The target is ribosomal-protein-alanine N-acetyltransferase from Lactobacillales.

Target sequence: MNHCGTQEIESERLLLRKFEENDAELMYKNWANDTEVTQFLTWPAHESSDETRSLLKNGILSYEDPDTYRWCIVLKETGEPIGSISVVSISTRVESVELGYCIGKEYWNKGFMTETLKEIVFFLFKDIGVNRIEAHVDPRNAGSGKVLEKSGLTYTGLRRQVAINNTGLCDIMTYEIIRQDYSSL

Starting nanobody, numbered sequentially along the chain: QVQLVESGGGLVQPGGSLRLSCAASGFTLSSSSLLFMGWFRQAPGQGLEAVAAIRASNGKTFYADSVKGRFTISRDNSKNTLYLQMNSLRAEDTAVYYCAALFLGDGTPTGLFDYWGQGTLVTVSS

Modelled complex:
Amino acid sequence: MNHCGTQEIESERLLLRKFEENDAELMYKNWANDTEVTQFLTWPAHESSDETRSLLKNGILSYEDPDTYRWCIVLKETGEPIGSISVVSISTRVESVELGYCIGKEYWNKGFMTETLKEIVFFLFKDIGVNRIEAHVDPRNAGSGKVLEKSGLTYTGLRRQVAINNTGLCDIMTYEIIRQDYSSL
Amino acid sequence: QVQLVESGGGLVQPGGSLRLSCAASGFTLSSSSLLFMGWFRQAPGQGLEAVAAIRASNGKTFYADSVKGRFTISRDNSKNTLYLQMNSLRAEDTAVYYCAALFLGDGTPTGLFDYWGQGTLVTVSS
């Protein structure tokens, strides 16, 4: 793996860029305050845009690390942040990364996360040279599983009562893709 | 450097009680970047399973159905220590118990814990 940090990526409708402190108000408004968005995530919905700003301030320093991959998803039509995607775990020994993501409820079912995932998967295989990309989904979050399948990841198993989210202790479904499978597309 | 060290395991009779401790170092339990602390266990020949968790920001607790009403997770931020009080122990509670921590990585973690202790053995046997 050749880590090069969070690089700006452009797709048909989206700009994927580093978060900025000034994203706080729109991040709060568009997804971080919404308990329906955060239901199957591990962090609670934010209670104010000041909370969002504090978390962004702390997170921005991590962009100095070349293994930090954290994108703000920006809708080009409006210029607004609509969600986030990041590498949440890295295994150097097997060259594997785990993705986490969320998008505001107003932007569900419009293909935005599938478009995002396809760009990120390409970047990780081509520019970083990872061997394996995985994501874990609470089985009750059917929409996230569908997005992963549309993005080229394959369901490979259920692990029972191994994780936690805002609902408590939970099962996870694992989706993955390896370099060998991606190269044959 | 984040470290978690479990202690308090041992041999106990069915119906007995035991209190596990997890000493944290390299971070504080009050850190704004800490999302959850938790206890996991692995019985011989079994997969890893979650036992209990506590949300760092507000202290809300979560339990596996198999331990509800018998086990209590708690913490003492002044001692930087997580606890698991285990009451009414049963043979099926025999396992290696692990303390674990989940940090805010970038706002979308998937619920798998980042840091783990070495484990402490609990044996429930007459």
């Amino acid at each position: 793996m050749n880590h090069c940090g969070t690089q700006e990526i452009e797709s048909e409708r989206l700009l994927l860029r580093k978060f900025e402190e000034n994203d706080a108000e729109l991040m709060y408004k568009n997804w971080a305050n919404d308990t329906e968005v955060t239901q199957f995530l591990t962090w609670p919905a934010h209670e104010s845009s000041d909370e969002t700003r504090s978390l962004l301030k702390n997170g921005i320093l991590s962009y100095e690390d070349p293994d930090t991959y954290r994108w703000c998803i920006v809708l080009k039509e409006t210029g607004e942040p609509i969600g986030s995607i990041s590498v949440v775990s890295i295994s150097t020994r097997v060259e594997s990364v785990e993705l986490g993501y969320c998008i505001g409820k107003e932007y569900w079912n419009k293909g935005f996360m599938t478009e995002t995932l396809k760009e990120i998967v390409f970047f990780l295989f081509k520019d970083i040279g990872v061997n394996r990309i995985e994501a874990h989904v609470d089985p009750r979050n059917a929409g996230s599983g569908k997005v992963l399948e549309k993005s080229g990841l394959t369901y490979t198993g259920l692990r029972r009562q191994v994780a936690i989210n805002n609902t408590g202790l939970c099962d996870i479904m694992t989706y993955e893709i390896i370099r060998q499978d991606y190269s044959s597309l | 450097q984040v470290q978690l060290v479990e202690s308090g395991g041992g041999l106990v009779q069915p119906g007995g009680s035991l209190r596990l401790s997890c000493a944290a170092s390299g971070f504080t339990l009050s850190s704004s970047s800490l999302l959850f602390m938790g206890w996991f266990r692995q019985a011989p020949g079994q997969g890893l399973e979650a036992v209990a968790a506590i949300r760092a920001s507000n202290g809300k607790t979560f339990y596996a159905d198999s331990v509800k009403g018998r086990f209590t997770i708690s913490r003492d931020n002044s001692k930087n220590t997580l606890y698991l009080q285990m009451n009414s122990l049963r043979a099926e509670d025999t396992a290696v118990y692990y303390c674990a921590a989940l940090f805010l990585g970038d706002g979308t973690p998937t619920g798998l814990f980042d840091y783990w202790g070495q484990g402490t053995l609990v044996t429930v046997s007459s």

All structures and effects on binding described here are computed, not measured.

## Variant 1: R55→M

Does R55→M, in CDR2, make this a better or a worse binder?

Result: A worse binder is predicted. The arginine hydrogen-bonds to target N166 and the backbone of T42, and rests against P44. Methionine's side chain cannot donate such bonds, and the variant has no reliably modelled position on the target. The starting design remains the current lead.

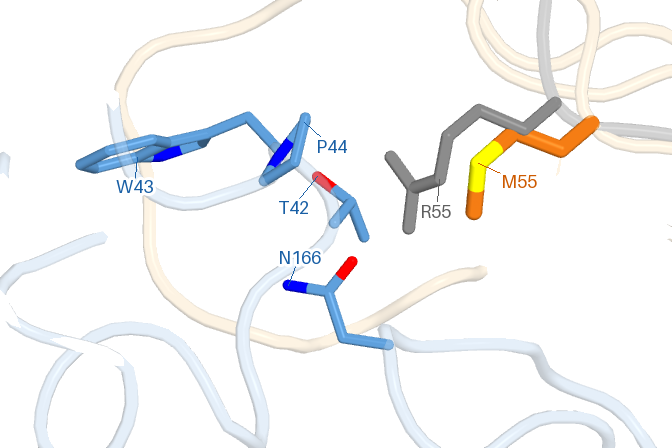
R55→M beside target T42, W43, P44 and N166, with the old side chain gray, the new one orange and the target's residues blue. Here and below, any dashes link polar atoms that lie close in one sampled model; the text follows the consensus of the predictions, so the two can differ.

## Variant 2: R55→S

How does R55→S change affinity for the target?

Result: It probably lowers it, by prediction. The binding geometry is again uncertain. Serine can hydrogen-bond, but is presumably too short to reach arginine's partners.

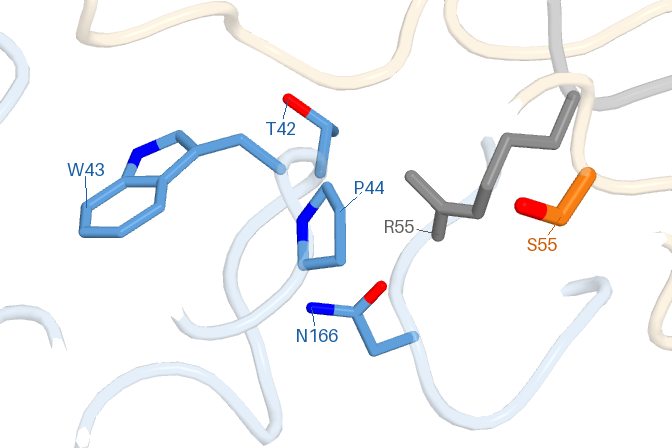
R55→S beside target T42, W43, P44 and N166.

## Variant 3: P109→S/F113→M

Would P109→S/F113→M, both in CDR3, tighten or loosen the grip?

Result: Tighten it, as modelled. Proline only grazes target T42 and V88, whereas serine settles against T42. Methionine keeps phenylalanine's contact with target I164. Binder F40 also gains contact with I164, while binder F62 trades it for target L169. Neither edit can be credited alone, and both enter the current lead.

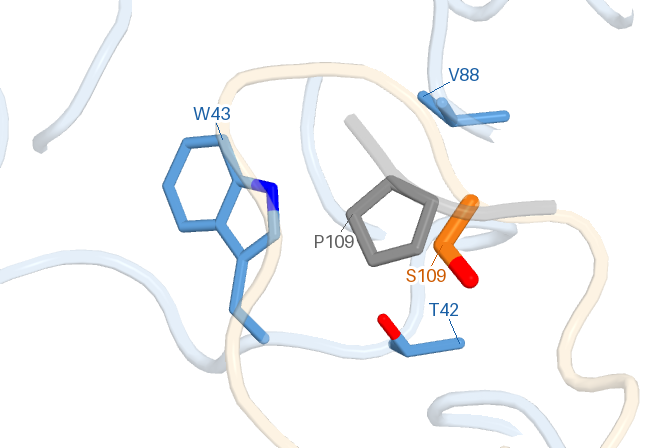
P109→S near target T42, W43 and V88.

## Variant 4: L102→N

Is L102→N, in CDR3, worth making?

Result: Probably not; binding is predicted to fall sharply. Leucine lies against target T42, and with asparagine no dependable complex emerges. A polar amide may be a poor substitute for a hydrophobic surface beside threonine's methyl group.

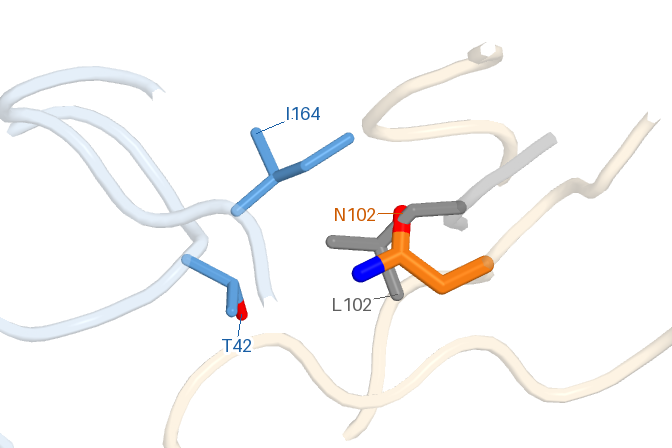
L102→N near target T42 and I164.

## Variant 5: D106→Q/L112→H

Does the CDR3 pair D106→Q/L112→H give a better or a worse binder?

Result: A worse one is expected. Aspartate forms a salt bridge with target R70; neutral glutamine loses it and merely brushes V88. Leucine fits against target H136, V162 and I172, while histidine only skims R159 and A163. Either loss could be responsible.

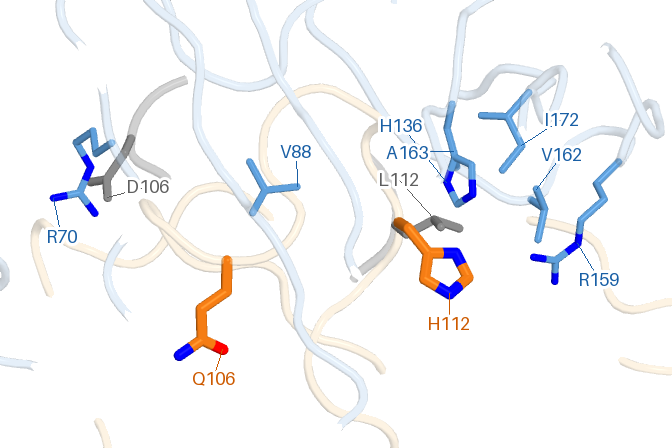
D106→Q/L112→H among target R70, V88, H136, R159, V162, A163 and I172.

## Variant 6: T108→P

What does T108→P, in CDR3, do to affinity?

Result: It is predicted to raise it greatly. Threonine contacts target L41, G100 and Y101 and hydrogen-bonds to the Y101 backbone. Proline gives up that bond, keeps those neighbours and adds target C102. Its ring may fit this site more snugly while stiffening the binder's loop. The edit joins the current lead.

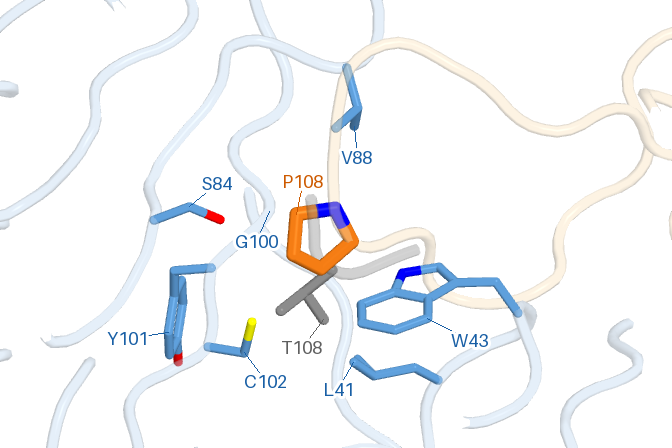
T108→P among target L41, W43, G100, Y101 and C102.

## Variant 7: F36→L

Would F36→L, in CDR1, strengthen or weaken the hold?

Result: Weaken it considerably, by prediction. The phenyl ring spans target T42, I164 and N165. With leucine the binder cannot be placed with confidence, suggesting that the ring's size and flatness matter as well as its hydrophobicity.

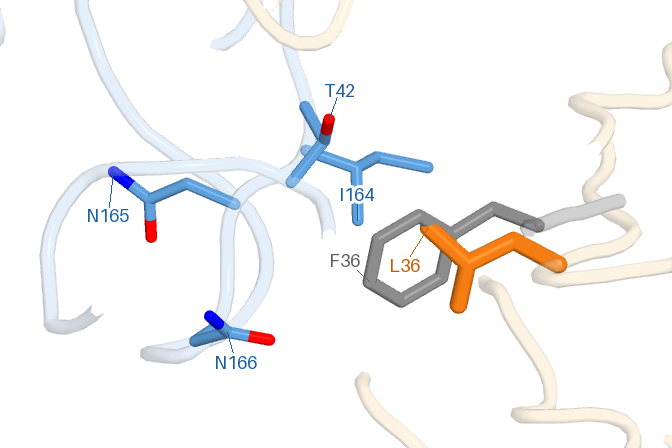
F36→L beside target T42, I164, N165 and N166.

## Variant 8: S109→T

Consider S109→T, in CDR3. Is it worth it?

Result: Not for binding; essentially no change is expected. Serine rests against target T42, while threonine hydrogen-bonds to it and contacts V88. The extra methyl group seems tolerated, but the new contacts bring no clear advantage. The current lead keeps serine.

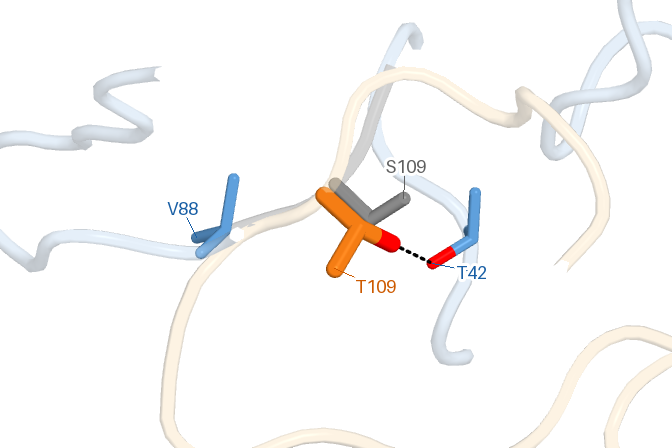
S109→T beside target T42 and V88.

## Variant 9: G107→Q

Is the binder better or worse with G107→Q in CDR3?

Result: Far worse, as computed. Glycine sits lightly by target S86 and V88. Glutamine presses against target R70 and S86, and binder L104 gains contact with target L55. These additions do not explain the decline; perhaps the loop needs glycine's small size or backbone freedom.

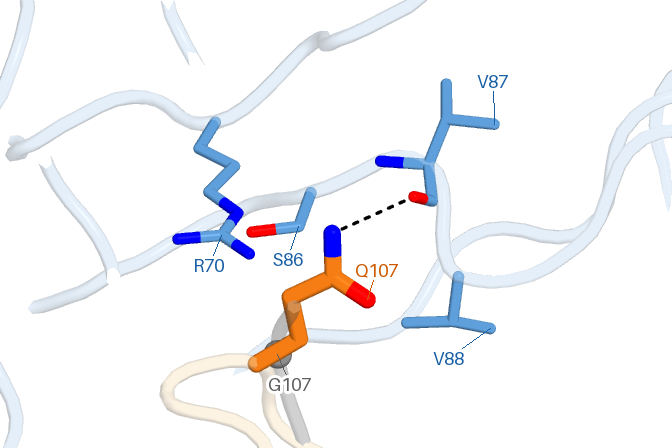
G107→Q near target R70, S86, V87 and V88.

## Variant 10: L112→A

How does affinity respond to L112→A in CDR3?

Result: A steep drop is predicted. Leucine nestles among target H136, V162 and I172, whereas the alanine variant yields no trustworthy arrangement. A lone methyl group is probably too small to cover this largely hydrophobic patch.

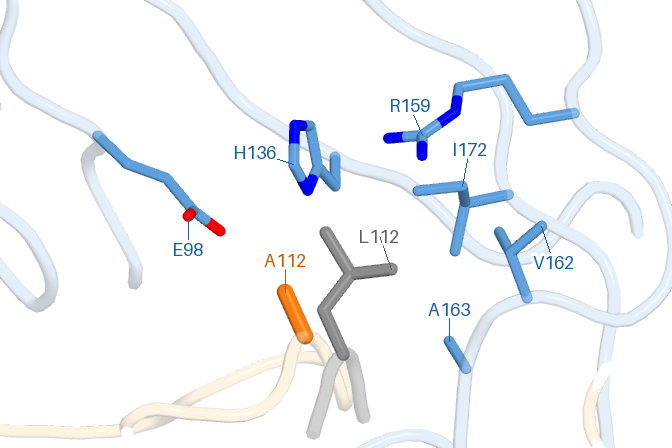
L112→A among target H136, R159, V162 and I172.

## Variant 11: G111→M

Would G111→M, in CDR3, tighten or loosen the grip?

Result: Loosen it, as modelled. Glycine makes a backbone-to-backbone hydrogen bond with target I164. Methionine keeps it and adds contacts with target T42, H136, V137, I164, N165 and I172, while binder G107 gains a backbone hydrogen bond to target W43. However, binder F40, S109 and T110 lose their packing against target V162, T42 and H136, respectively. The added bulk appears to displace its neighbours.

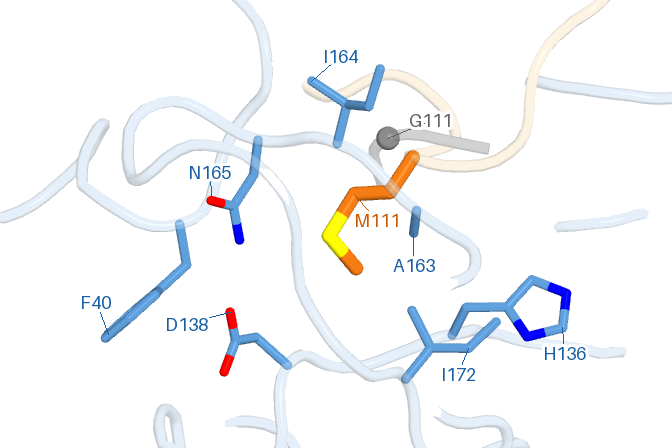
G111→M among target H136, I164, N165 and I172.

## Variant 12: L112→Y

Would L112→Y, in CDR3, be worthwhile?

Result: Probably not; a large loss of binding is predicted. Tyrosine retains leucine's partners and adds a hydrogen bond to target R159. Yet binder S109 loses contact with target T42, and binder T110 loses its hydrogen bond to target E98. Taken with alanine, this suggests a site suited to leucine's size and shape.

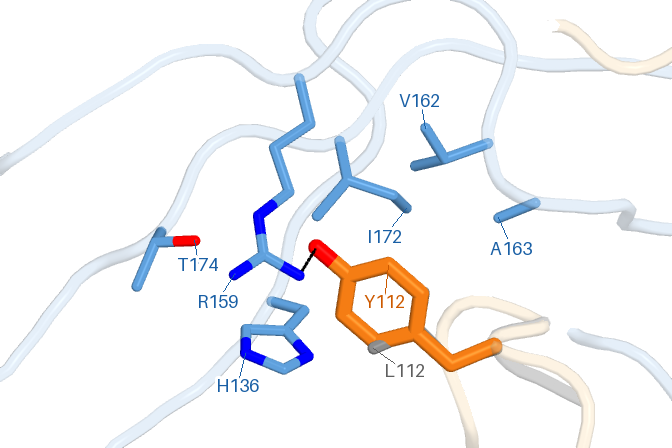
L112→Y among target H136, R159, V162 and I172.

## Variant 13: K60→E

Does K60→E, in CDR2, make a better or a worse binder?

Result: A better binder is predicted. Neither lysine nor glutamate touches the target consistently, and binder R55 loses its hydrogen bond to the backbone of target T42. The contacts do not explain the gain, though the charge reversal might act at a distance. The current lead takes on this edit.

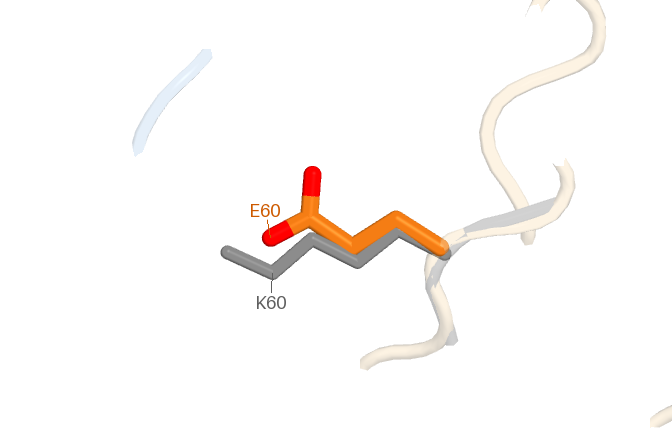
K60→E, with no target residue close enough to be drawn.

## Variant 14: P108→Y

How does P108→Y, in CDR3, change affinity?

Result: It is expected to lower it. Tyrosine keeps proline's contact with target C102 and reaches W43, but gives up L41, G100 and Y101. The aromatic ring may be too large for the space that both threonine and proline occupy.

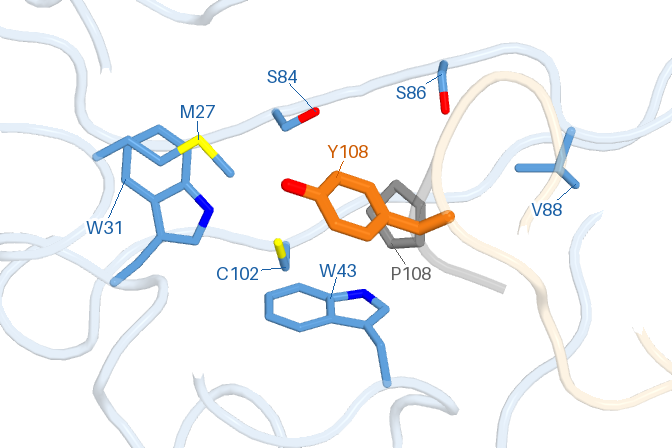
P108→Y near target W31, W43, S84 and C102.

## Variant 15: G111→Y

Would G111→Y, in CDR3, make the hold firmer or looser?

Result: Much looser, by prediction. Tyrosine contacts target H136, A163 and I172, but the backbone hydrogen bond to I164 disappears, and binder T110 comes away from target H136. As with methionine, a large side chain seems to unseat the loop.

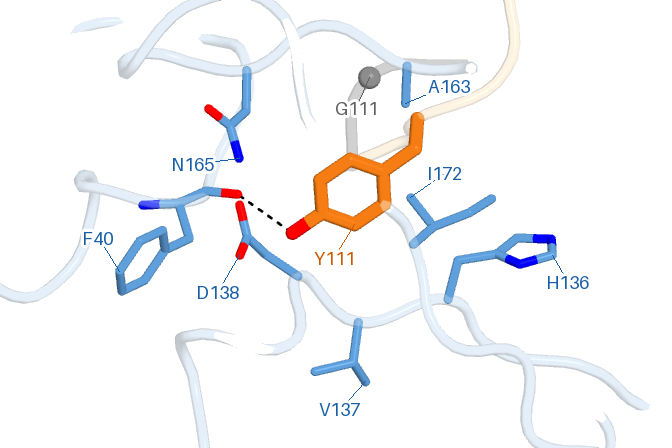
G111→Y among target H136, A163, N165 and I172.

## Variant 16: R55→N

What about R55→N, in CDR2: is it worth making?

Result: Probably not; binding is predicted to fall substantially. In the current lead, arginine still hydrogen-bonds to target N166, while asparagine finds no lasting partner. Together with methionine and serine, this points to a need for both reach and a polar, perhaps charged, tip.

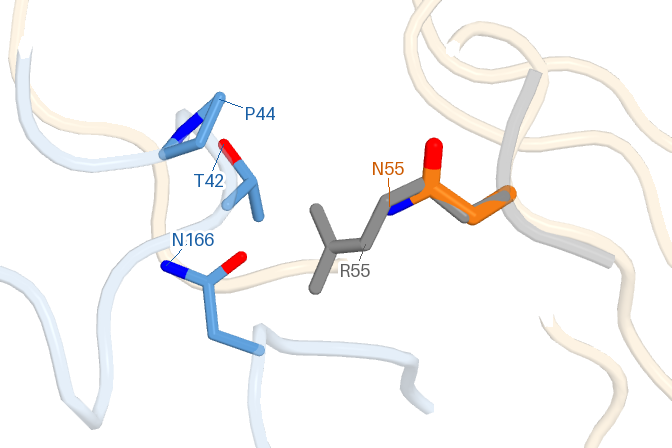
R55→N beside target T42, P44 and N166.

## Variant 17: F62→Q

Does F62→Q, in CDR2, leave the binder better or worse?

Result: Far worse, as computed. Phenylalanine lies along target T167, G168 and L169, and with glutamine the binder's placement is unresolved. A flexible amide probably cannot replace the broad nonpolar face that the ring offers this loop.

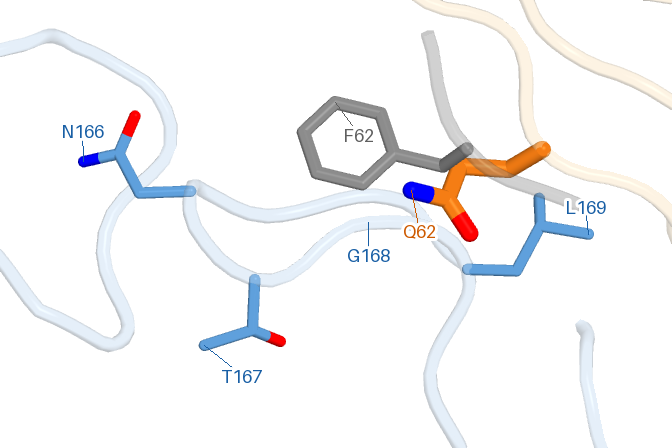
F62→Q beside target N166, T167, G168 and L169.

## The resulting design

The best design overall carries K60→E/T108→P/P109→S/F113→M. It is predicted to bind far better than the start, with a confidently modelled interface.

Final sequence: QVQLVESGGGLVQPGGSLRLSCAASGFTLSSSSLLFMGWFRQAPGQGLEAVAAIRASNGETFYADSVKGRFTISRDNSKNTLYLQMNSLRAEDTAVYYCAALFLGDGPSTGLMDYWGQGTLVTVSS

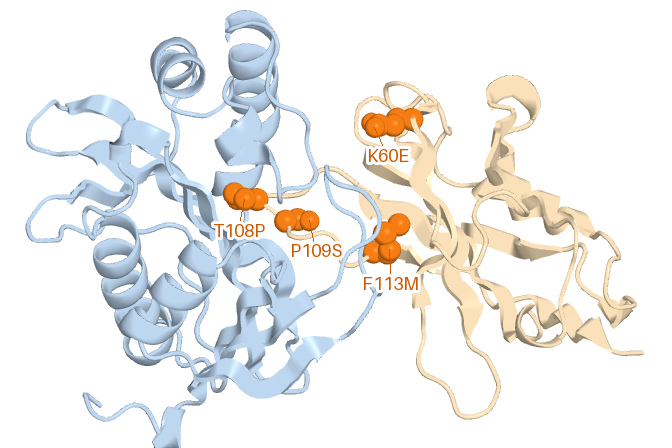
The whole final complex, with the target pale blue, the binder pale orange and the side chains that differ from the start as orange spheres.

## What this target wants

The predictions favor hydrophobic cover for the target's loops around T42 and I164. Binder F36 bridges the two, L102 meets T42, and F40, A53 and M113 gather around I164. Aromatic rings are preferred at binder positions 36 and 62, the latter against target T167 to L169. Leucine is preferred at binder positions 102 and 112, and compact proline at 108, against target L41 and G100 to C102.

The favored polar contacts join binder R55 to target N166 and binder D106 to target R70, although the aspartate's contribution is not isolated. Backbone hydrogen bonds link binder A50 and G111 to target Q161 and I164. Binder position 109 accepts serine or threonine, and 60 does better with glutamate than lysine despite lacking steady contact.

In the binder, the predictions argue against bulk at G107 or G111, tyrosine at 108 or 112, shorter replacements for R55, and small or polar substitutes at 36, 62, 102 and 112. They tend to favor preserving the fit of the whole CDR3 loop over adding contacts at a single residue.